# Refining a minibinder against a SprT-like protein

The target is a SprT-like domain-containing protein from the Cyanobacteriota/Melainabacteria group, possibly one domain of a longer chain. Its binding site combines basic loops, a short strand with aromatic residues nearby, and a histidine-bearing helix and loop.

Target sequence: MLVKDAEKLAWQLLKEHKLKDWTYQTNTRKRTLGLCFSQYKRIELSIYFIEHNSPAVVRETLLHEIAHALVGSDQGHNAVWMEMAEKLGVTPRRKSAAAVMPPGPWQATCRGCNRLFSKHRKPKYISGNSCAMCGPKIGRLFYVRIESDSAVPKGAAAMQRQTNTK

Starting minibinder, 89 residues: MSESESFEEEREKYLDKVEDEIPDDVDALDLGDSTLKQIKLVKKYIQNGQDSSLEAVHKKLIELGYVEDDEEDKEEAKKILKIVKALLQ

A model of the two together, with the target as the first chain:
């Protein structure tokens, strides 16, 4: 979904559910989809979540946070929250399973099968992990930290070379 | 500085710490006020020498009113426990 479209949707939903004194903003968090800060009357969404998911998934996440806003921060995901979520048309407890987020910055490629592995946290050992398919001898994983925000994709350079007619 | 600005700075610092410590086998979370409260409460519960089993943590979260006594909410308690164990290491 486009970040601009998610913003329009968020302000529309806040108005529709009588949360006009609440605000919406984005963040750059990579391990959270959305946040409800009842103390500040603020809902936030991750730009990475918005960009990797359909409008339907983003809408469901916004309504999940709105359910928290409506029932208060002491309800967690209890029966009070679940009743509100159902009124809003949210499927409780399955929301995080449908959401897609970018891979973690610590990446390794198995030399045996070429599978990509990623972790969000720095592995305890940069080497010594192995691909379960290839085992510790052939499938040894060596994790490196990938700089995510401005890296030029290798495919872009190859594509440019192939499509150049001059 | 206002008291509310100081609270927001501390919350953002705590949220950064929690997010950095989420284990790789835990999916992306709703880290709003409700979830952060549960993490703090479970962390304190375990630090006070209470039973750190999933069953004990799930029962405590039911007692505090955050979750229900069912398997889907037990999976939520499991995610909270994994995060807390990572924070304590």
């Amino acid at each position: 979904m486009l970040v601009k479209d998610a913003e329009k949707l968020a302000w529309q939903l806040l108005k529709e559910h009588k949360l006009k004194d609440w605000t919406y903003q984005t963040n750059t968090r990579k391990r959270t989809l959305g946040l409800c800060f009842s103390q500040y009357k603020r809902i936030e969404l991750s730009i990475y979540f918005i960009e990797h998911n359909s409008p339907a998934v983003v809408r469901e996440t916004l309504l999940h946070e709105i359910a928290h806003a409506l029932v208060g921060s002491d309800q967690g995901h209890n029966a009070v929250w679940m009743e509100m979520a159902e009124k809003l048309g949210v499927t409780p407890r399955r929301k995080s399973a449908a959401a897609v987020m970018p891979p973690g910055p610590w990446q390794a490629t198995c030399r045996g099968c070429n599978r990509l592995f990623s972790k969000h946290r720095k592995p305890k050992y940069i080497s010594g992990n192995s691909c379960a398919m290839c085992g510790p001898k052939i499938g040894r994983l060596f994790y490196v930290r990938i700089e995510s925000d401005s890296a030029v994709p290798k495919g872009a350079a190859a594509m440019q070379r192939q499509t150049n007619t001059k | 500085m206002s008291e509310s600005e100081s609270f927001e700075e501390e919350r953002e610092k705590y949220l950064d710490k929690v997010e950095d410590e989420i284990p790789d086998d835990v999916d992306a979370l709703d880290l709003g006020d409700s979830t952060l409260k549960q993490i703090k409460l479970v962390k304190k519960y375990i630090q006070n020498g209470q039973d750190s089993s999933l069953e004990a943590v799930h029962k405590k979260l039911i007692e505090l009113g955050y979750v229900e006594d069912d398997e889907e909410d037990k999976e939520e308690a499991k995610k909270i426990l994994k995060i807390v164990k990572a924070l304590l290491q």

All structures and outcomes here came from comparing computer predictions, not from experiments. Each step made substitutions in the current lead, the best binder up to that point, and was judged against it.

## Step 1: E19Q/Y66F

E19Q/Y66F was predicted to be unfavorable. In the binder's first helix, E19 had formed a salt bridge with target R29 and a hydrogen bond to the target's R31 backbone. Neutral Q19 kept only a hydrogen bond and packing with R29. In a binder loop, F66 preserved the tyrosine's contacts with target D74, H77 and N78, so the lost charge seemed the likelier cause.

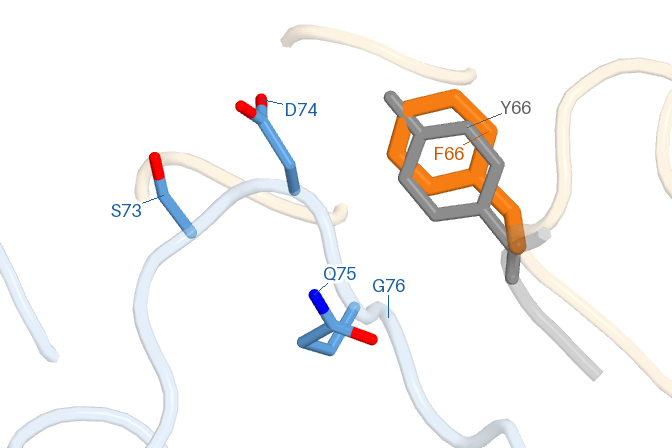
Y66F near target S73, D74, Q75 and G76, with the old side chain gray, the new one orange and target residues blue. Dashes in these pictures mark polar contacts in a single prediction; the discussion ignores those that don't recur across predictions.

## Step 2: F7Y/E8K

The expectation was that F7Y/E8K would leave binding about unchanged. In the first helix, Y7 packed against target Q39 and Y40, where phenylalanine had only grazed Y40. K8 still touched Y40 but replaced a salt bridge to target R42 with a like-charge pairing. Gain and loss may have cancelled, or both may have been small.

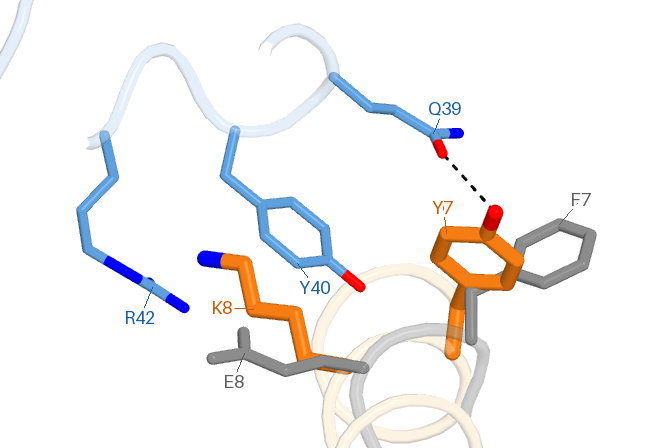
F7Y and E8K beside target Q39, Y40 and R42.

## Step 3: F7S/E19P

Predicted binding strength for F7S/E19P was far lower than for the current lead. No reliable complex emerged, leaving no new contacts to inspect. Serine removed an aromatic ring, while proline removed the charge facing target R29 and could have distorted the binder's first helix.

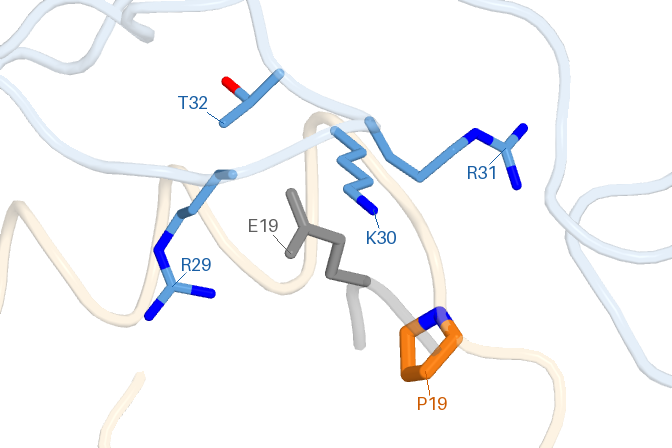
E19P, overlaid on the earlier design's pose, near target R29, K30, R31 and T32.

## Step 4: F7Y

F7Y alone had essentially no predicted effect. The tyrosine's backbone hydrogen-bonded to target Y40, a contact that needs no particular side chain. The starting design remained the current lead.

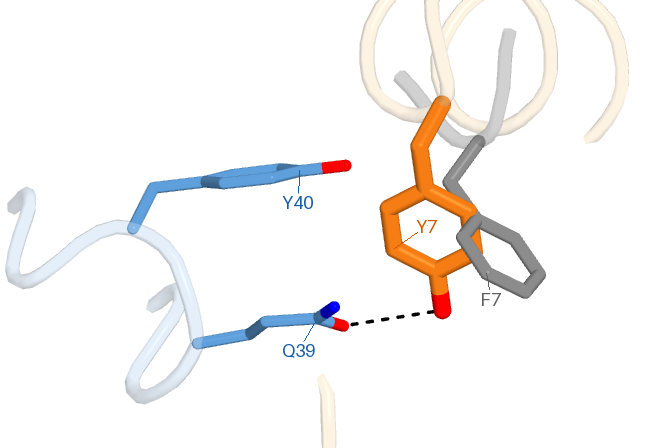
F7Y beside target Q39 and Y40.

## Step 5: L15I/L31P

The modelling suggested that L15I/L31P would weaken binding greatly, and it gave no dependable pose. Binder L15 had packed against target R29 and F37, while binder L31, in a loop, had hydrogen-bonded through its backbone to target T32. Isoleucine suits helices less well than leucine, and proline restricts the backbone, so either could have contributed.

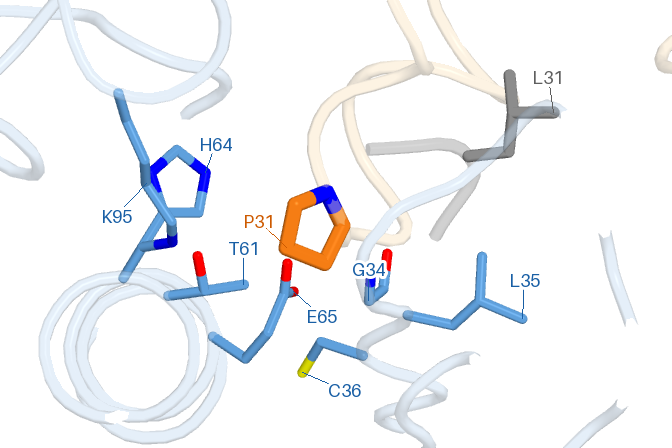
L31P, overlaid on the earlier design's pose, near target L35, C36, H64 and E65.

## Step 6: E19N/D24E

Computed binding for E19N/D24E fell below that of the current lead. Shorter, neutral N19 hydrogen-bonded to target T32 but lost R29 and R31, and the binder loop's backbone bonds to T32 disappeared. E24 kept the aspartate's contacts with target K119 and H120 and added a bond to the R121 backbone. Suspicion again fell on position 19.

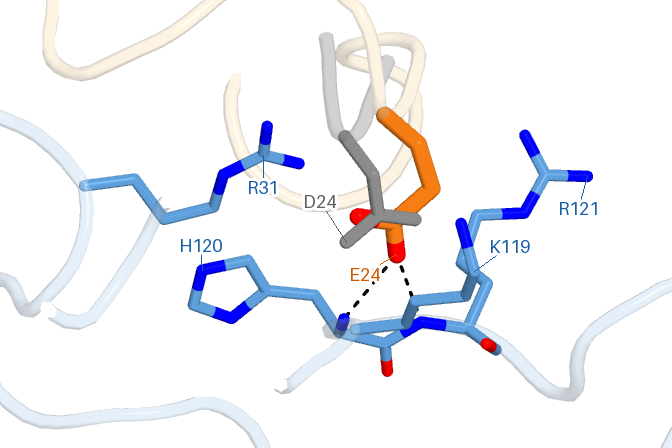
D24E among target R31, K119, H120 and R121.

## Step 7: D24E/D33H

D24E/D33H was strongly unfavorable in the prediction, which could not place the binder with confidence. In the second helix, binder D33 had paired backbones with target C36, packed on F37 and hydrogen-bonded to the S38 and Q39 backbone. A small carboxylate suits backbone NH groups, and histidine probably fitted them poorly, although D24E was not tested alone.

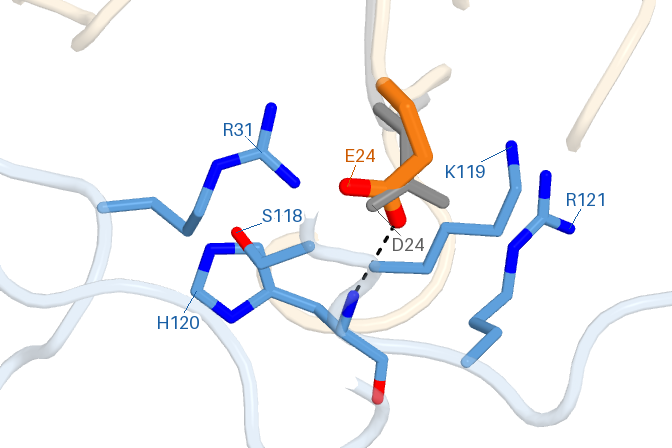
D24E near target R31, K119, H120 and R121.

## Step 8: D33Y/S34Y

D33Y/S34Y was expected to weaken binding sharply, and the binder's placement became uncertain. Binder S34 had hydrogen-bonded to the backbone of target S73 and G76. Large rings plausibly could not fit where aspartate and serine had lain so close to the target's main chain.

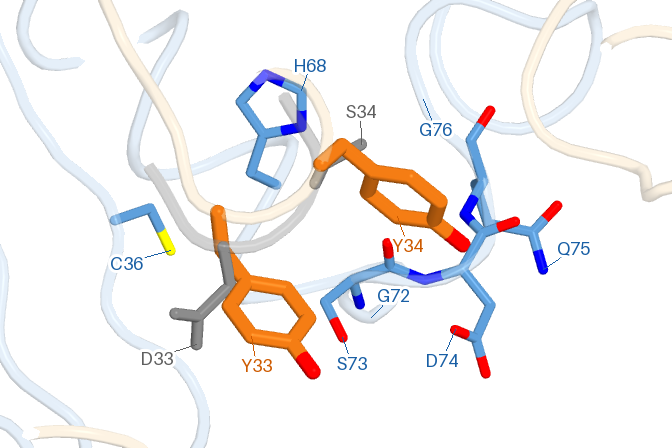
D33Y and S34Y, overlaid on the earlier design's pose, near target C36, H68, S73 and G76.

## Step 9: Q50G/V67L

Predicted binding strength for Q50G/V67L was higher than for the current lead. Binder loop position 50 had no consistent target contact before or after. L67 brushed target H77 as well as N78, and neighboring binder Y66 gained packing on target G76. The loop may have settled better, but these small shifts did not fully explain the gain. This variant became the current lead.

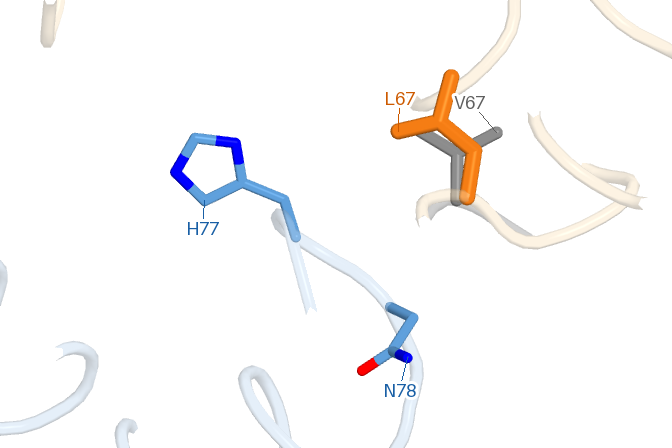
V67L beside target H77 and N78.

## Step 10: E12Q/E19W

E12Q/E19W was modelled as highly unfavorable, with no trustworthy complex. Both binder glutamates had formed salt bridges with target R29. Removing them probably cost far more than was gained by easing the repulsion between binder E12 and target E44.

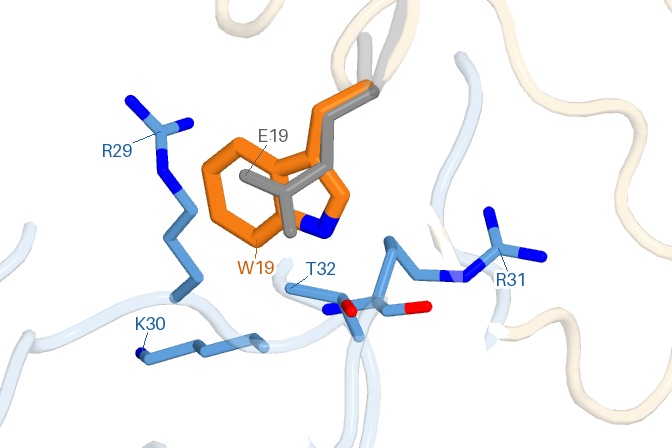
E19W, overlaid on the earlier design's pose, near target R29, K30, R31 and T32.

## Step 11: A28L/D33G

The forecast was that A28L/D33G would weaken binding severely, and no convincing pose was found. Binder A28 had packed against target L33, where leucine might have been too bulky. Glycine removed the side chain that had met target F37 and S38, suggesting that smallness alone was not enough at binder position 33.

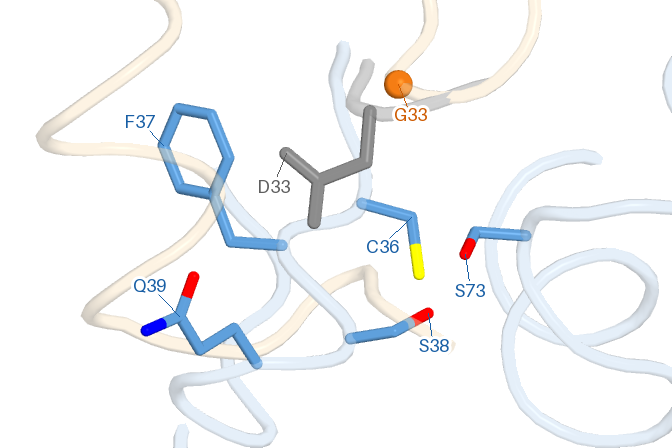
D33G, overlaid on the earlier design's pose, near target C36, F37, S38 and Q39.

## Step 12: S4Y/S34N

Binding for S4Y/S34N was computed to be weaker than for the current lead. Near the binder's N-terminus, serine had grazed target Y40, and tyrosine found no lasting contact. N34 still packed on target S73 but lost the hydrogen bonds to the S73 and G76 backbone, and binder D30 lost its bond to target H64. Serine's short reach seemed the better match at position 34.

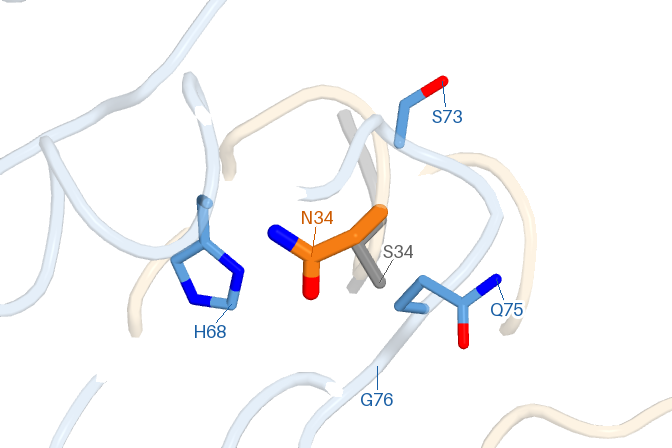
S34N among target H68, S73, Q75 and G76.

## Step 13: L31N

L31N was predicted to be unfavorable. Asparagine gave up the leucine's contacts with target T32 and hydrogen-bonded to target H68 instead, while binder D30 lost its bonds to target H64 and H68. The polar side chain apparently rearranged the loop, and extra packing along the first helix did not compensate.

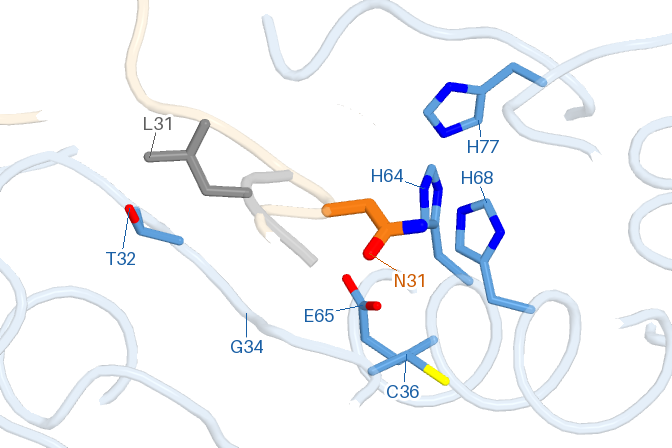
L31N among target T32, H64, E65 and H68.

## Step 14: D16E/K37L

The prediction was that D16E/K37L would weaken binding markedly, leaving the pose unresolved. E16 retained the charge that had paired with target R29, though on a longer side chain. Leucine, in the second helix, could not supply the lysine's hydrogen bond to target S73 or its salt bridge to D74. Either substitution could have been responsible.

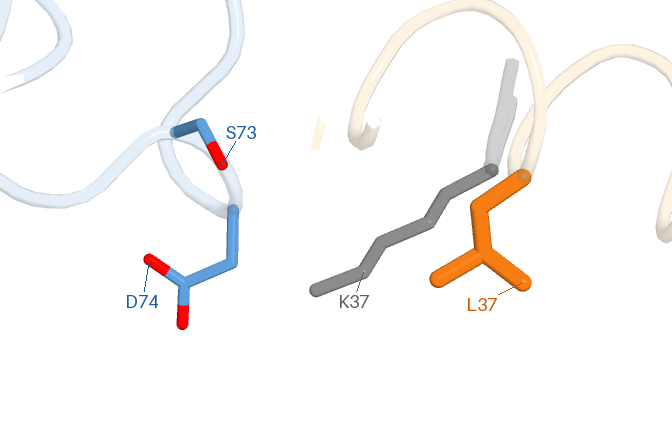
K37L beside target S73 and D74.

## Step 15: D16E/E19R

Modelled binding strength for D16E/E19R was far below that of the current lead, again without a credible complex. Arginine put positive charge where the binder had faced target R29 and R31, making repulsion likely. However, D16E was shared with the previous step and could not be cleared.

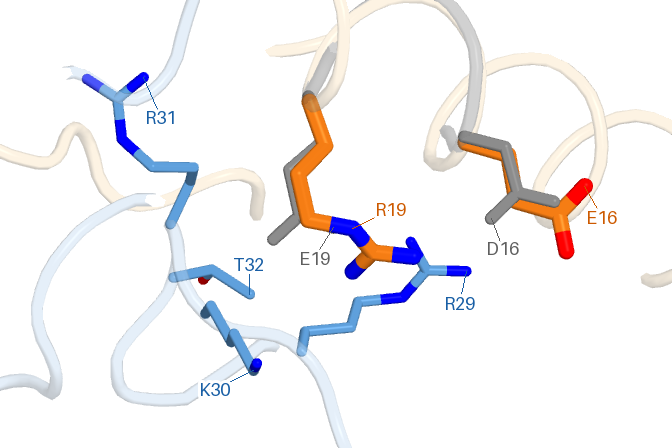
D16E and E19R, overlaid on the earlier design's pose, near target R29, K30, R31 and T32.

## Step 16: S4L/D73Q

S4L/D73Q was predicted to be favorable. L4 made no persistent target contact in this model. In the fourth helix, Q73 exchanged the aspartate's salt bridge with target R93 for packing on target H77 and a hydrogen bond to its backbone. The longer, neutral amide may have suited that loop better, though its contribution was not isolated. Both substitutions entered the current lead.

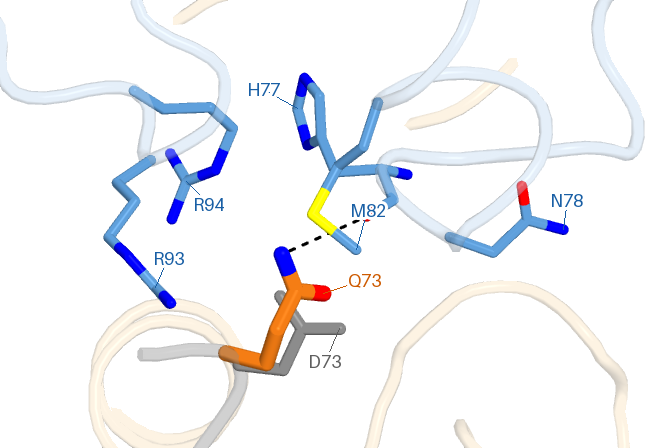
D73Q among target H77, N78, M82 and R93.

## Step 17: D30H

The models suggested that D30H would strengthen binding. In the binder loop, aspartate had hydrogen-bonded to target H64 and H68 but sat close to the negative charge of target E65. Histidine instead hydrogen-bonded to E65 and packed against target L33 and H64. Turning a repulsion into a hydrogen bond probably helped, and binder E19 also gained bonds to target T32, although binder L29 lost one. D30H was kept.

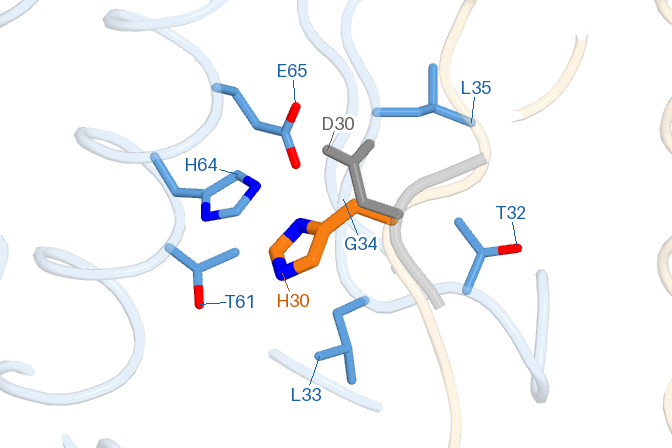
D30H among target T32, L33, H64 and E65.

## The resulting design

The best design combined S4L, D30H, Q50G, V67L and D73Q. Its predicted binding was far better than the starting design's, and its interface was modelled with confidence. In this complex, binder L4 did pack against target Y40.

Final sequence: MSELESFEEEREKYLDKVEDEIPDDVDALHLGDSTLKQIKLVKKYIQNGGDSSLEAVHKKLIELGYLEDDEEQKEEAKKILKIVKALLQ

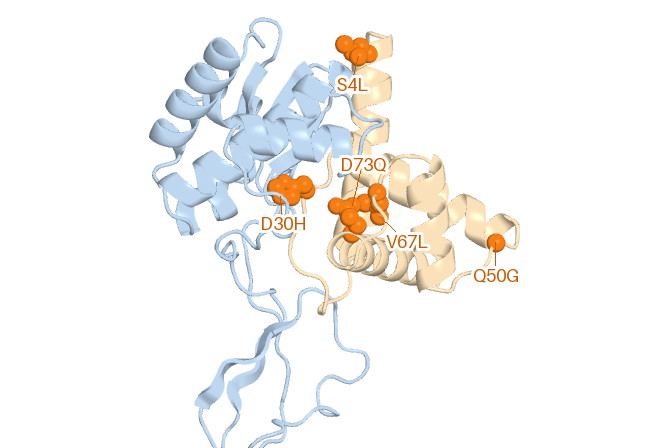
The whole final complex, with the target pale blue, the binder pale orange and side chains that differ from the start as orange spheres.

## What this target wants from a binder

The predictions favored an acidic first helix, with binder E12, D16 and E19 facing target R29. Every variant that replaced E19 fared worse, though each carried another substitution. Binder positions 7 and 8 appeared more tolerant.

Along the binder's central loop, the models favored leucine at 31 and backbone pairing with target R31 and L33. The clearest single gain came from histidine at binder position 30, which offered packing and a hydrogen-bond donor beside target E65.

In the second helix, paired substitutions pointed toward small polar side chains, D33 and S34, against the target's backbone, and positive K37 beside target D74. Near target H77 and N78, the favored designs kept Y66 and carried L67 and Q73, whose individual worth remained unknown.

The predictions argued against removing acidic partners of target R29, placing proline at binder 19 or 31, crowding binder 33 and 34, and putting a negative charge next to target E65.